The target is a bacterial L-2-amino-thiazoline-4-carboxylic acid hydrolase. Its binding site is a mostly helical surface, where hydrophobic side chains lie among charged and polar ones.

Target sequence: MTNIVNVPSLTTDERVNMLRAAIEHRATWMGLMYSEAKAMGYDAEAFTRAAIRKTGRIHGEAIKNQMVDAQDIPYFKTLFLHEGVLKYFEMDVKNLDRDNLVVEFNYCPLISAWKKLGFDDETCELLCDMAMDGDRGIAETMGYTFDLTDTIAKGCKTCKLHFHK

The starting design, a 77-residue minibinder: QMTKEELLQLFERMYKAAREQLRKFIEENDFSDDYLDGDNFGFDGDDDDDNGEIAQLLRSQYQFTKVFYETLKEMDQ

Predicted starting complex, target first:
């Protein structure tokens, strides 16, 4: 049994709350679409990962098209992690240079949405990892390596994402 | 349990609802129609501080659900 601890510290900012509501709405629909495919007997994990990877490639192409040098990770970070997302995930940027972007999330609104739907901890862990196929698709398009070592959904204190060359 | 056709109809209704939500937000906030079906994924970084980010999340919702629908439609069960 995994004990997920996912409590936001920034709760009084109306802008952040509106952005969280939107991302929670998307996470809710992701969970329901996964769940309905599973109920039909589909390989719901394969389906969901394929769909989310495709959205990640689309997003990554949009980012890449705004860049002169795809190897400029600091500029990639400005296009990928705008101020709103830094706040609604409560992100700490741990390392940023030409070769690395390391970011930790202290809160995940996606998990909050899935827990409200009544998904258990094991399903939340899977949904979280599948949602990261979006980041994997972005990394694929940019030609970066993506590592995910820690997640809140696994019971870690933070999610730890690493994009690198 | 739903049939594949019923599930496709559900996903279709979902992405069309997401599209309509985005369309209303675009209209109410005077954003470009390119946010609806165009290739523009950028933020208008200094307009109304937060509304550009909300528009992008709504567009993400629409594209996300449309990709799910299309992926399901292509799948062999």

All structures and binding outcomes here are computed, and none has been checked by experiment. Each candidate is compared with the reference, the best design so far. Replaced residues always belong to the binder, and the partners they touch belong to the target.

## Candidate 1

D50P, F64M and V67S all fall in the binder's third helix. Asp50 forms a salt bridge with the target's Arg15, Phe64 lies against Arg26, Met30, Met33 and Ile52, and Val67 meets Ala51, Lys54 and Thr55.

Predicted affinity comes out ahead, making this the reference. Pro50 still touches Arg15, Met64 trades Met33 for Trp29, and Ser67 hydrogen-bonds to Thr55. A flexible methionine and a small hydroxyl may fit better, though their effects cannot be separated.

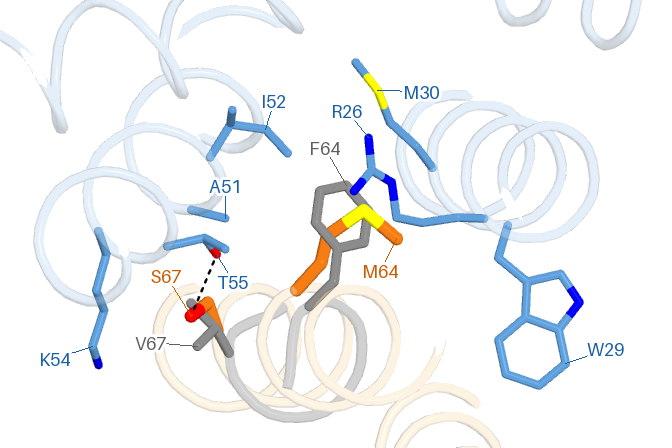
F64M and V67S near the target's Trp29, Met30 and Thr55, with old side chains gray, new ones orange and target residues blue. Only one of the repeated predictions is pictured each time, with dashes for its possible hydrogen bonds; the text goes by what most predictions agree on, which may be fewer bonds.

## Candidate 2

Next come T3I, M14F, S60N and E70Y. Thr3 grazes Met40, Met14 rests on Trp29 and Met33, Ser60 hydrogen-bonds to Arg26, and Glu70 pairs with Lys54.

These replacements would probably compromise binding. Phe14 loses Trp29, and both polar links disappear, any of which could contribute.

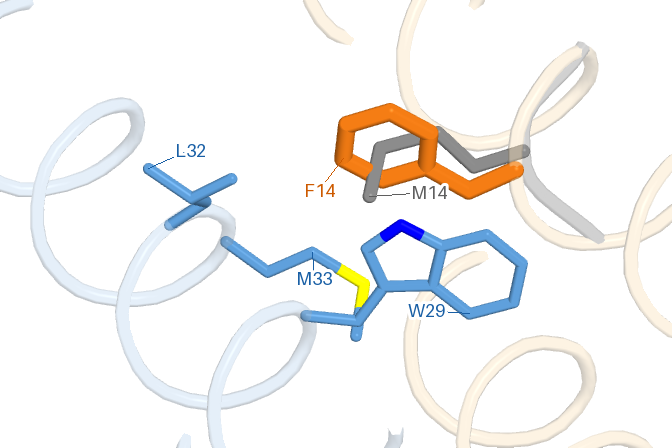
M14F beside the target's Trp29, Leu32 and Met33.

## Candidate 3

This candidate combines M14W, E53F, Q61W and F68D. Met14 covers Trp29 and Met33, Glu53 meets Leu19 and the Gly84 backbone, and Gln61 hydrogen-bonds to His25 and the Arg26 backbone. Phe68 sits among Met33, Phe47, Thr48, Ala51 and Ile52.

Binding should weaken sharply, and no reliable bound structure emerges. Burying a charge in that hydrophobic pocket is a plausible cause, as is crowding by the new rings.

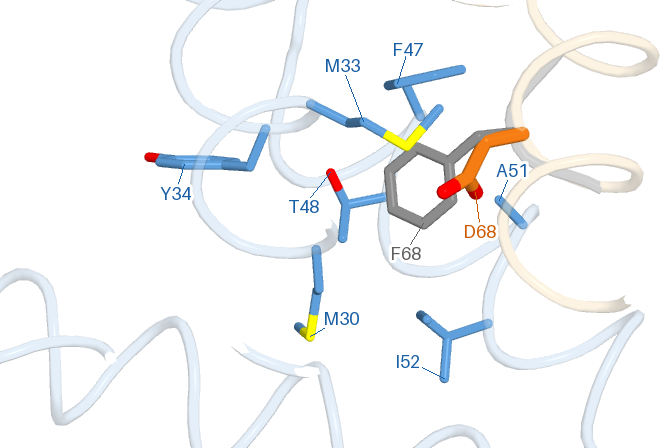
F68D laid onto the earlier design's pose, near the target's Met33, Phe47 and Ile52.

## Candidate 4

A18S and F43L alter residues that only brush Trp29 and His82, respectively, while F68R replaces the pocket's occupant.

The variant shows greatly reduced predicted binding, and its placement is uncertain. The pocket probably suits a positive charge no better than a negative one.

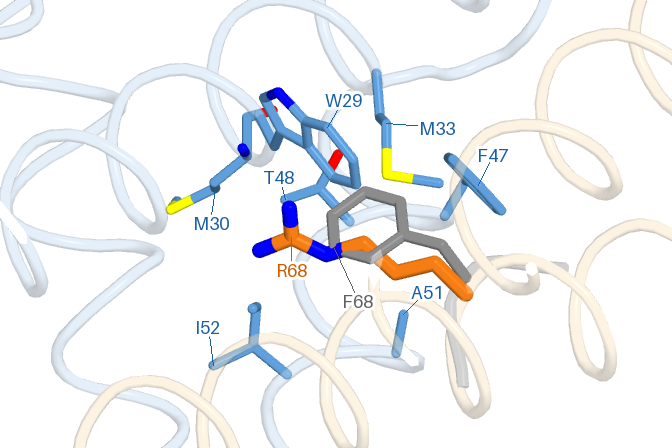
F68R laid onto the earlier design's pose, among the target's Met30, Met33 and Phe47.

## Candidate 5

The replacements are M2N, D46Y and P50F. Met2 skims Glu36 and Met40, Asp46 has no lasting partner, and Pro50 leans on Arg15.

The computed verdict is roughly neutral, so the reference stays. Tyr46 reaches His82 and Phe50 adds Met18 and Leu19, but the extra contact brings no clear benefit.

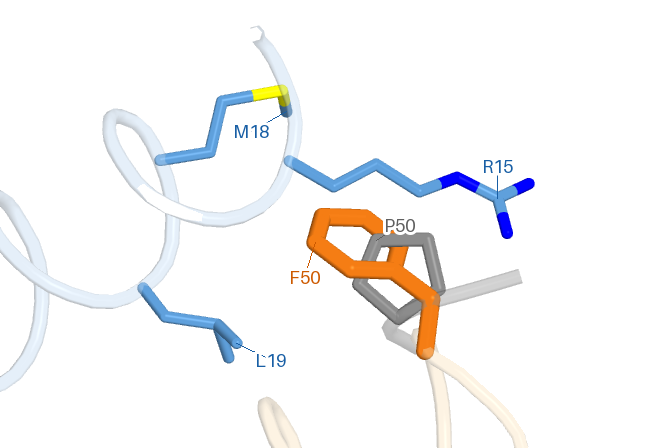
P50F beside the target's Arg15, Met18 and Leu19.

## Candidate 6

Here Q21L, F41Q, T65M and F68I arrive together. Gln21 grazes His25, Phe41 rests on His59 and Ala62, Thr65 meets Trp29 and Met33, and Phe68 fills its pocket.

Predicted binding worsens drastically, leaving no trustworthy pose. Isoleucine is hydrophobic but may fill the pocket poorly, although the other replacements could share the blame.

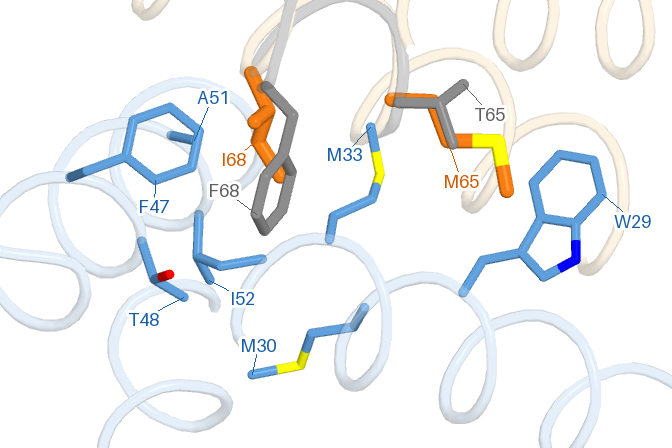
F68I and T65M laid onto the earlier design's pose, near the target's Trp29, Met33 and Phe47.

## Candidate 7

This set is D47I, Q61E, S67Y and L72M. Asp47 brushes Arg15, Gln61 bonds to His25 and Arg26, Ser67 bonds to Thr55, and Leu72 touches Tyr42 and Phe47.

Modelled affinity comes out behind the reference. Glu61 and Met72 keep their partners, and Ile47 finds His82. Tyr67 spreads to Lys54 and Ile58 but loses the hydrogen bond. Its bulk may disturb the binder's Gln63 and Met64, which both shed contacts.

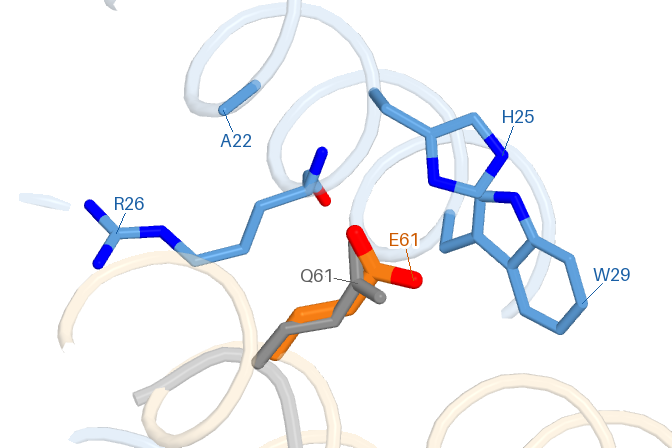
Q61E beside the target's His25, Arg26 and Trp29.

## Candidate 8

F11D, D47R, E74N and M75F come next. Phe11, in the first helix, lies against Met33 and Phe47. Asp47 skims Arg15, Glu74 has no stable partner, and Met75 touches Tyr42 and Phe47.

Binding would probably suffer. Arg47 bonds to the Thr78 backbone and Phe75 adds Ala46, but Asp11 hardly reaches its hydrophobic neighbors, the likeliest cost.

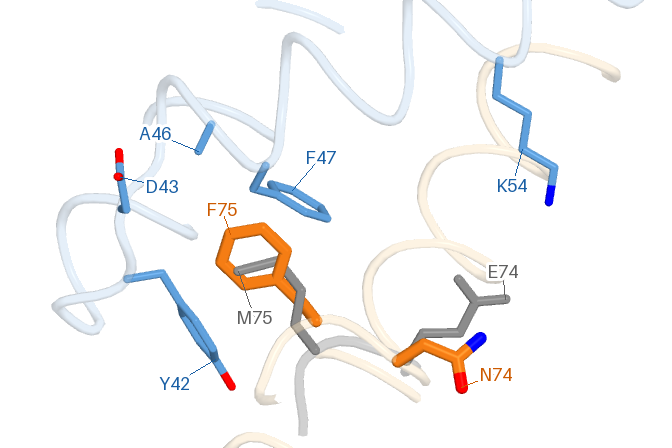
M75F and E74N near the target's Tyr42, Phe47 and Lys54.

## Candidate 9

This candidate carries F11T, F41Y, E53S and E74R. Phe11 covers Met33 and Phe47, Phe41 meets His59 and Ala62, Glu53 touches Leu19 and bonds to Gly84, and Glu74 is unpaired.

Binding should weaken. Tyr41 keeps its partners and Ser53 bonds to His82 instead. Thr11 loses Phe47, while Arg74 brings positive charge close to Lys54, so lost packing and repulsion may both matter.

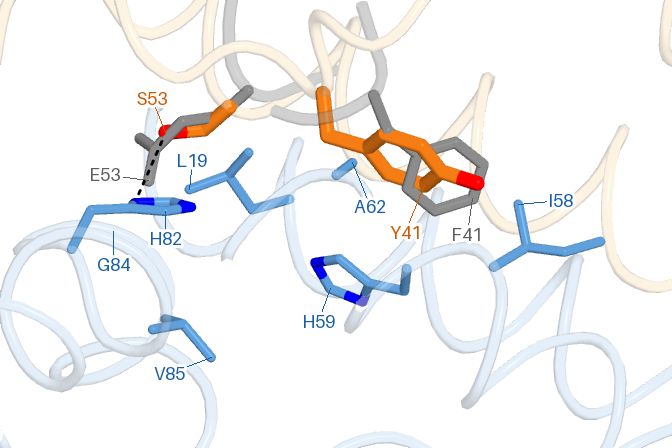
E53S and F41Y near the target's Leu19, His59, Ala62 and His82.

## Candidate 10

D47S and I54L change residues with light contacts, to Arg15 and to Met18 and Leu19. M64N replaces the methionine against Arg26, Trp29, Met30 and Ile52, and F68N replaces the pocket's ring.

The variant shows far poorer predicted binding, with no dependable pose. Short polar amides probably cannot cover this hydrophobic center.

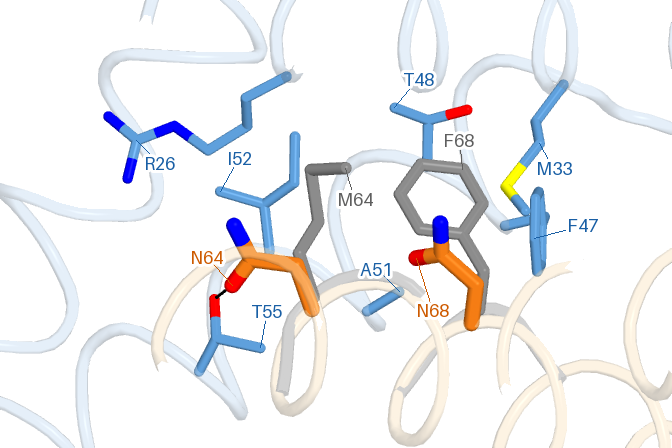
F68N and M64N near the target's Met33, Phe47 and Ile52.

## Candidate 11

The replacements are D39L, F41L, L57Q and L72A. Asp39 grazes Ala62, Phe41 rests on His59 and Ala62, Leu57 meets Leu19, Ala22 and Ile23, and Leu72 touches Tyr42 and Phe47.

The predicted effect is about neutral, and none is kept. Leu41 disengages and Ala72 retains only Phe47. Gln57 gains a hydrogen bond to Arg26, which may offset the lost packing.

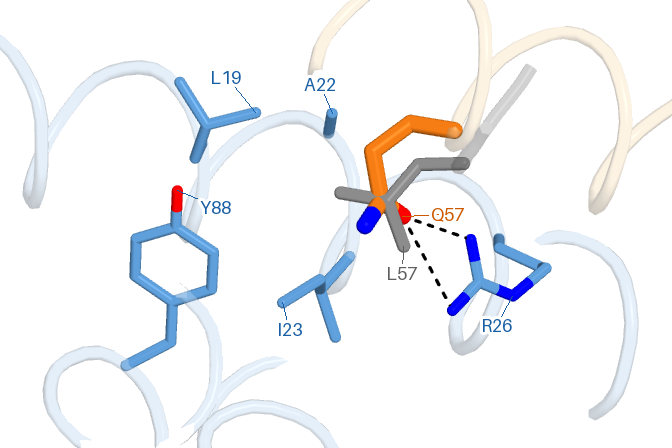
L57Q near the target's Ala22, Ile23 and Arg26.

## Candidate 12

L7I, E74D and M75V sit toward the binder's ends. Leu7 touches Glu36 and Met40, Glu74 is unpaired, and Met75 meets Tyr42 and Phe47.

Predicted binding holds, leaving the reference in place. Ile7 keeps both partners and Val75 keeps Tyr42, suggesting that this edge accepts varied hydrophobic shapes.

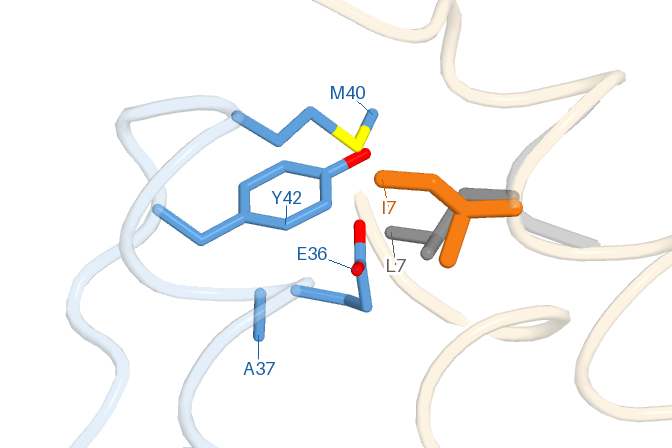
L7I beside the target's Glu36, Met40 and Tyr42.

## Candidate 13

This candidate combines M14R, D44A, D46P and F68Y. Met14 lies on Trp29 and Met33, Asp44 brushes His82, Asp46 is free, and Phe68 occupies the pocket.

Computed affinity comes out about even, so the reference stands. Arg14 preserves the packing and pairs with Glu36. Tyr68 stays in the pocket and hydrogen-bonds to the Met30 backbone. Retaining the aromatic ring probably explains the tolerance.

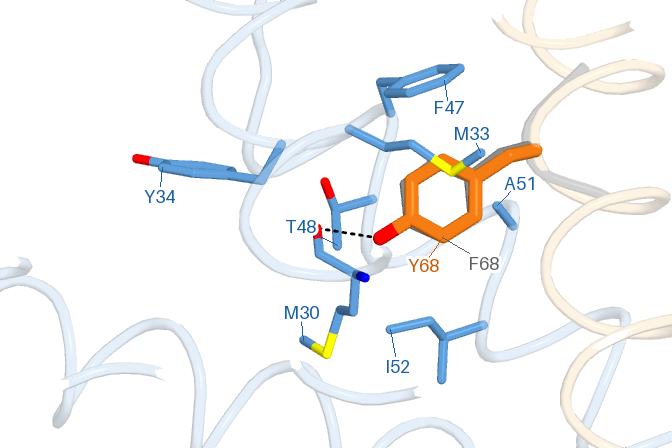
F68Y among the target's Met30, Met33 and Phe47.

## Candidate 14

Next are K4Q, A18K, D39A and E53L. Lys4 leans on Tyr42, Ala18 and Asp39 skim Trp29 and Ala62, respectively, and Glu53 meets Leu19 and the Gly84 backbone.

These replacements would probably compromise binding severely. Gln4 loosens its contact, and Leu53 touches Leu19 and His82 but loses the hydrogen bond. Lys18 bonds to His25, perhaps displacing the binder's Gln61. The contacts do not fully explain so large a drop.

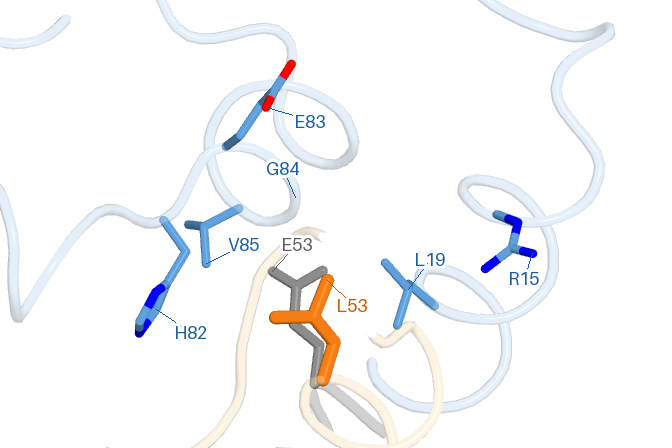
E53L near the target's Leu19, His82 and Gly84.

## Candidate 15

Here the replacements are I54M, L57A and E70Q. Ile54 grazes Met18 and Leu19, Leu57 covers Leu19, Ala22 and Ile23, and Glu70 pairs with Lys54.

Binding should persist roughly unchanged, and the reference remains. Met54 settles onto Met18, Leu19 and Ala22, perhaps making up for the smaller Ala57. Gln70 holds Lys54 through a hydrogen bond.

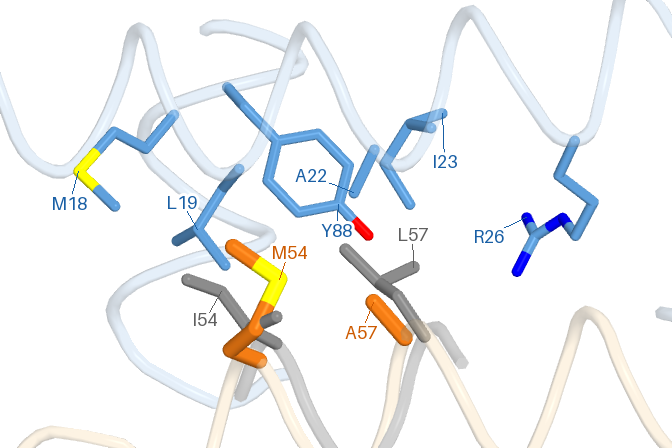
L57A and I54M near the target's Met18, Leu19 and Ala22.

## Candidate 16

This set is E53D, I54L, L57E and L72F. Glu53 meets Leu19 and Gly84, Ile54 skims Met18 and Leu19, Leu57 covers Leu19, Ala22 and Ile23, and Leu72 touches Tyr42 and Phe47.

The variant shows improved predicted binding and becomes the reference. Asp53 forms a salt bridge with Arg15 and a hydrogen bond with Tyr88. Glu57 pairs with Arg26 while still touching Ala22 and Ile23. Leu54 makes only light contact, and Phe72 keeps the same partners. Matching acids to the arginines probably helps, though no replacement is isolated.

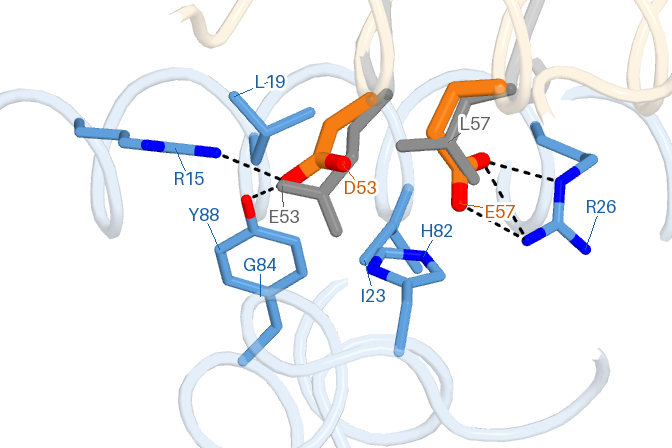
E53D and L57E near the target's Arg15, Arg26 and Tyr88.

## What this target wants

The best design overall is candidate 16, which also carries the replacements from candidate 1. It is predicted to bind far better than the start, with a confidently modelled interface.

Its sequence: QMTKEELLQLFERMYKAAREQLRKFIEENDFSDDYLDGDNFGFDGDDDDPNGDLAQELRSQYQMTKSFYETFKEMDQ

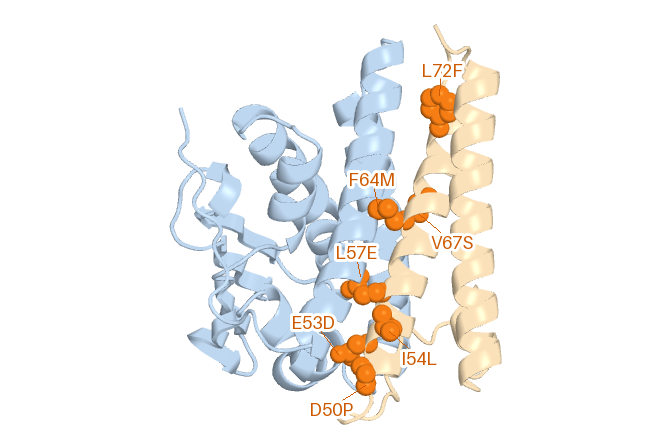
The final complex, with the target pale blue, the binder pale orange and side chains that differ from the start shown as orange spheres.

The predictions favor an aromatic ring at binder position 68, in the pocket around the target's Met33 and Phe47. The binder's Phe11 and Met64 extend this hydrophobic center, and position 14 appears to prefer a long, flexible chain to a ring.

Around that center, they favor acids at binder positions 53 and 57, facing the target's Arg15 and Arg26, a small hydroxyl at 67 for Thr55, and a polar partner at 70 for Lys54. Binder positions 7, 50, 72 and 75 look more forgiving.

Since every candidate changes several residues, the warnings are inferences too: avoid non-aromatic side chains at 68, small polar ones at 11 or 64, hydrophobic ones at 53, bulk at 67, and positive charge beside the target's Lys54.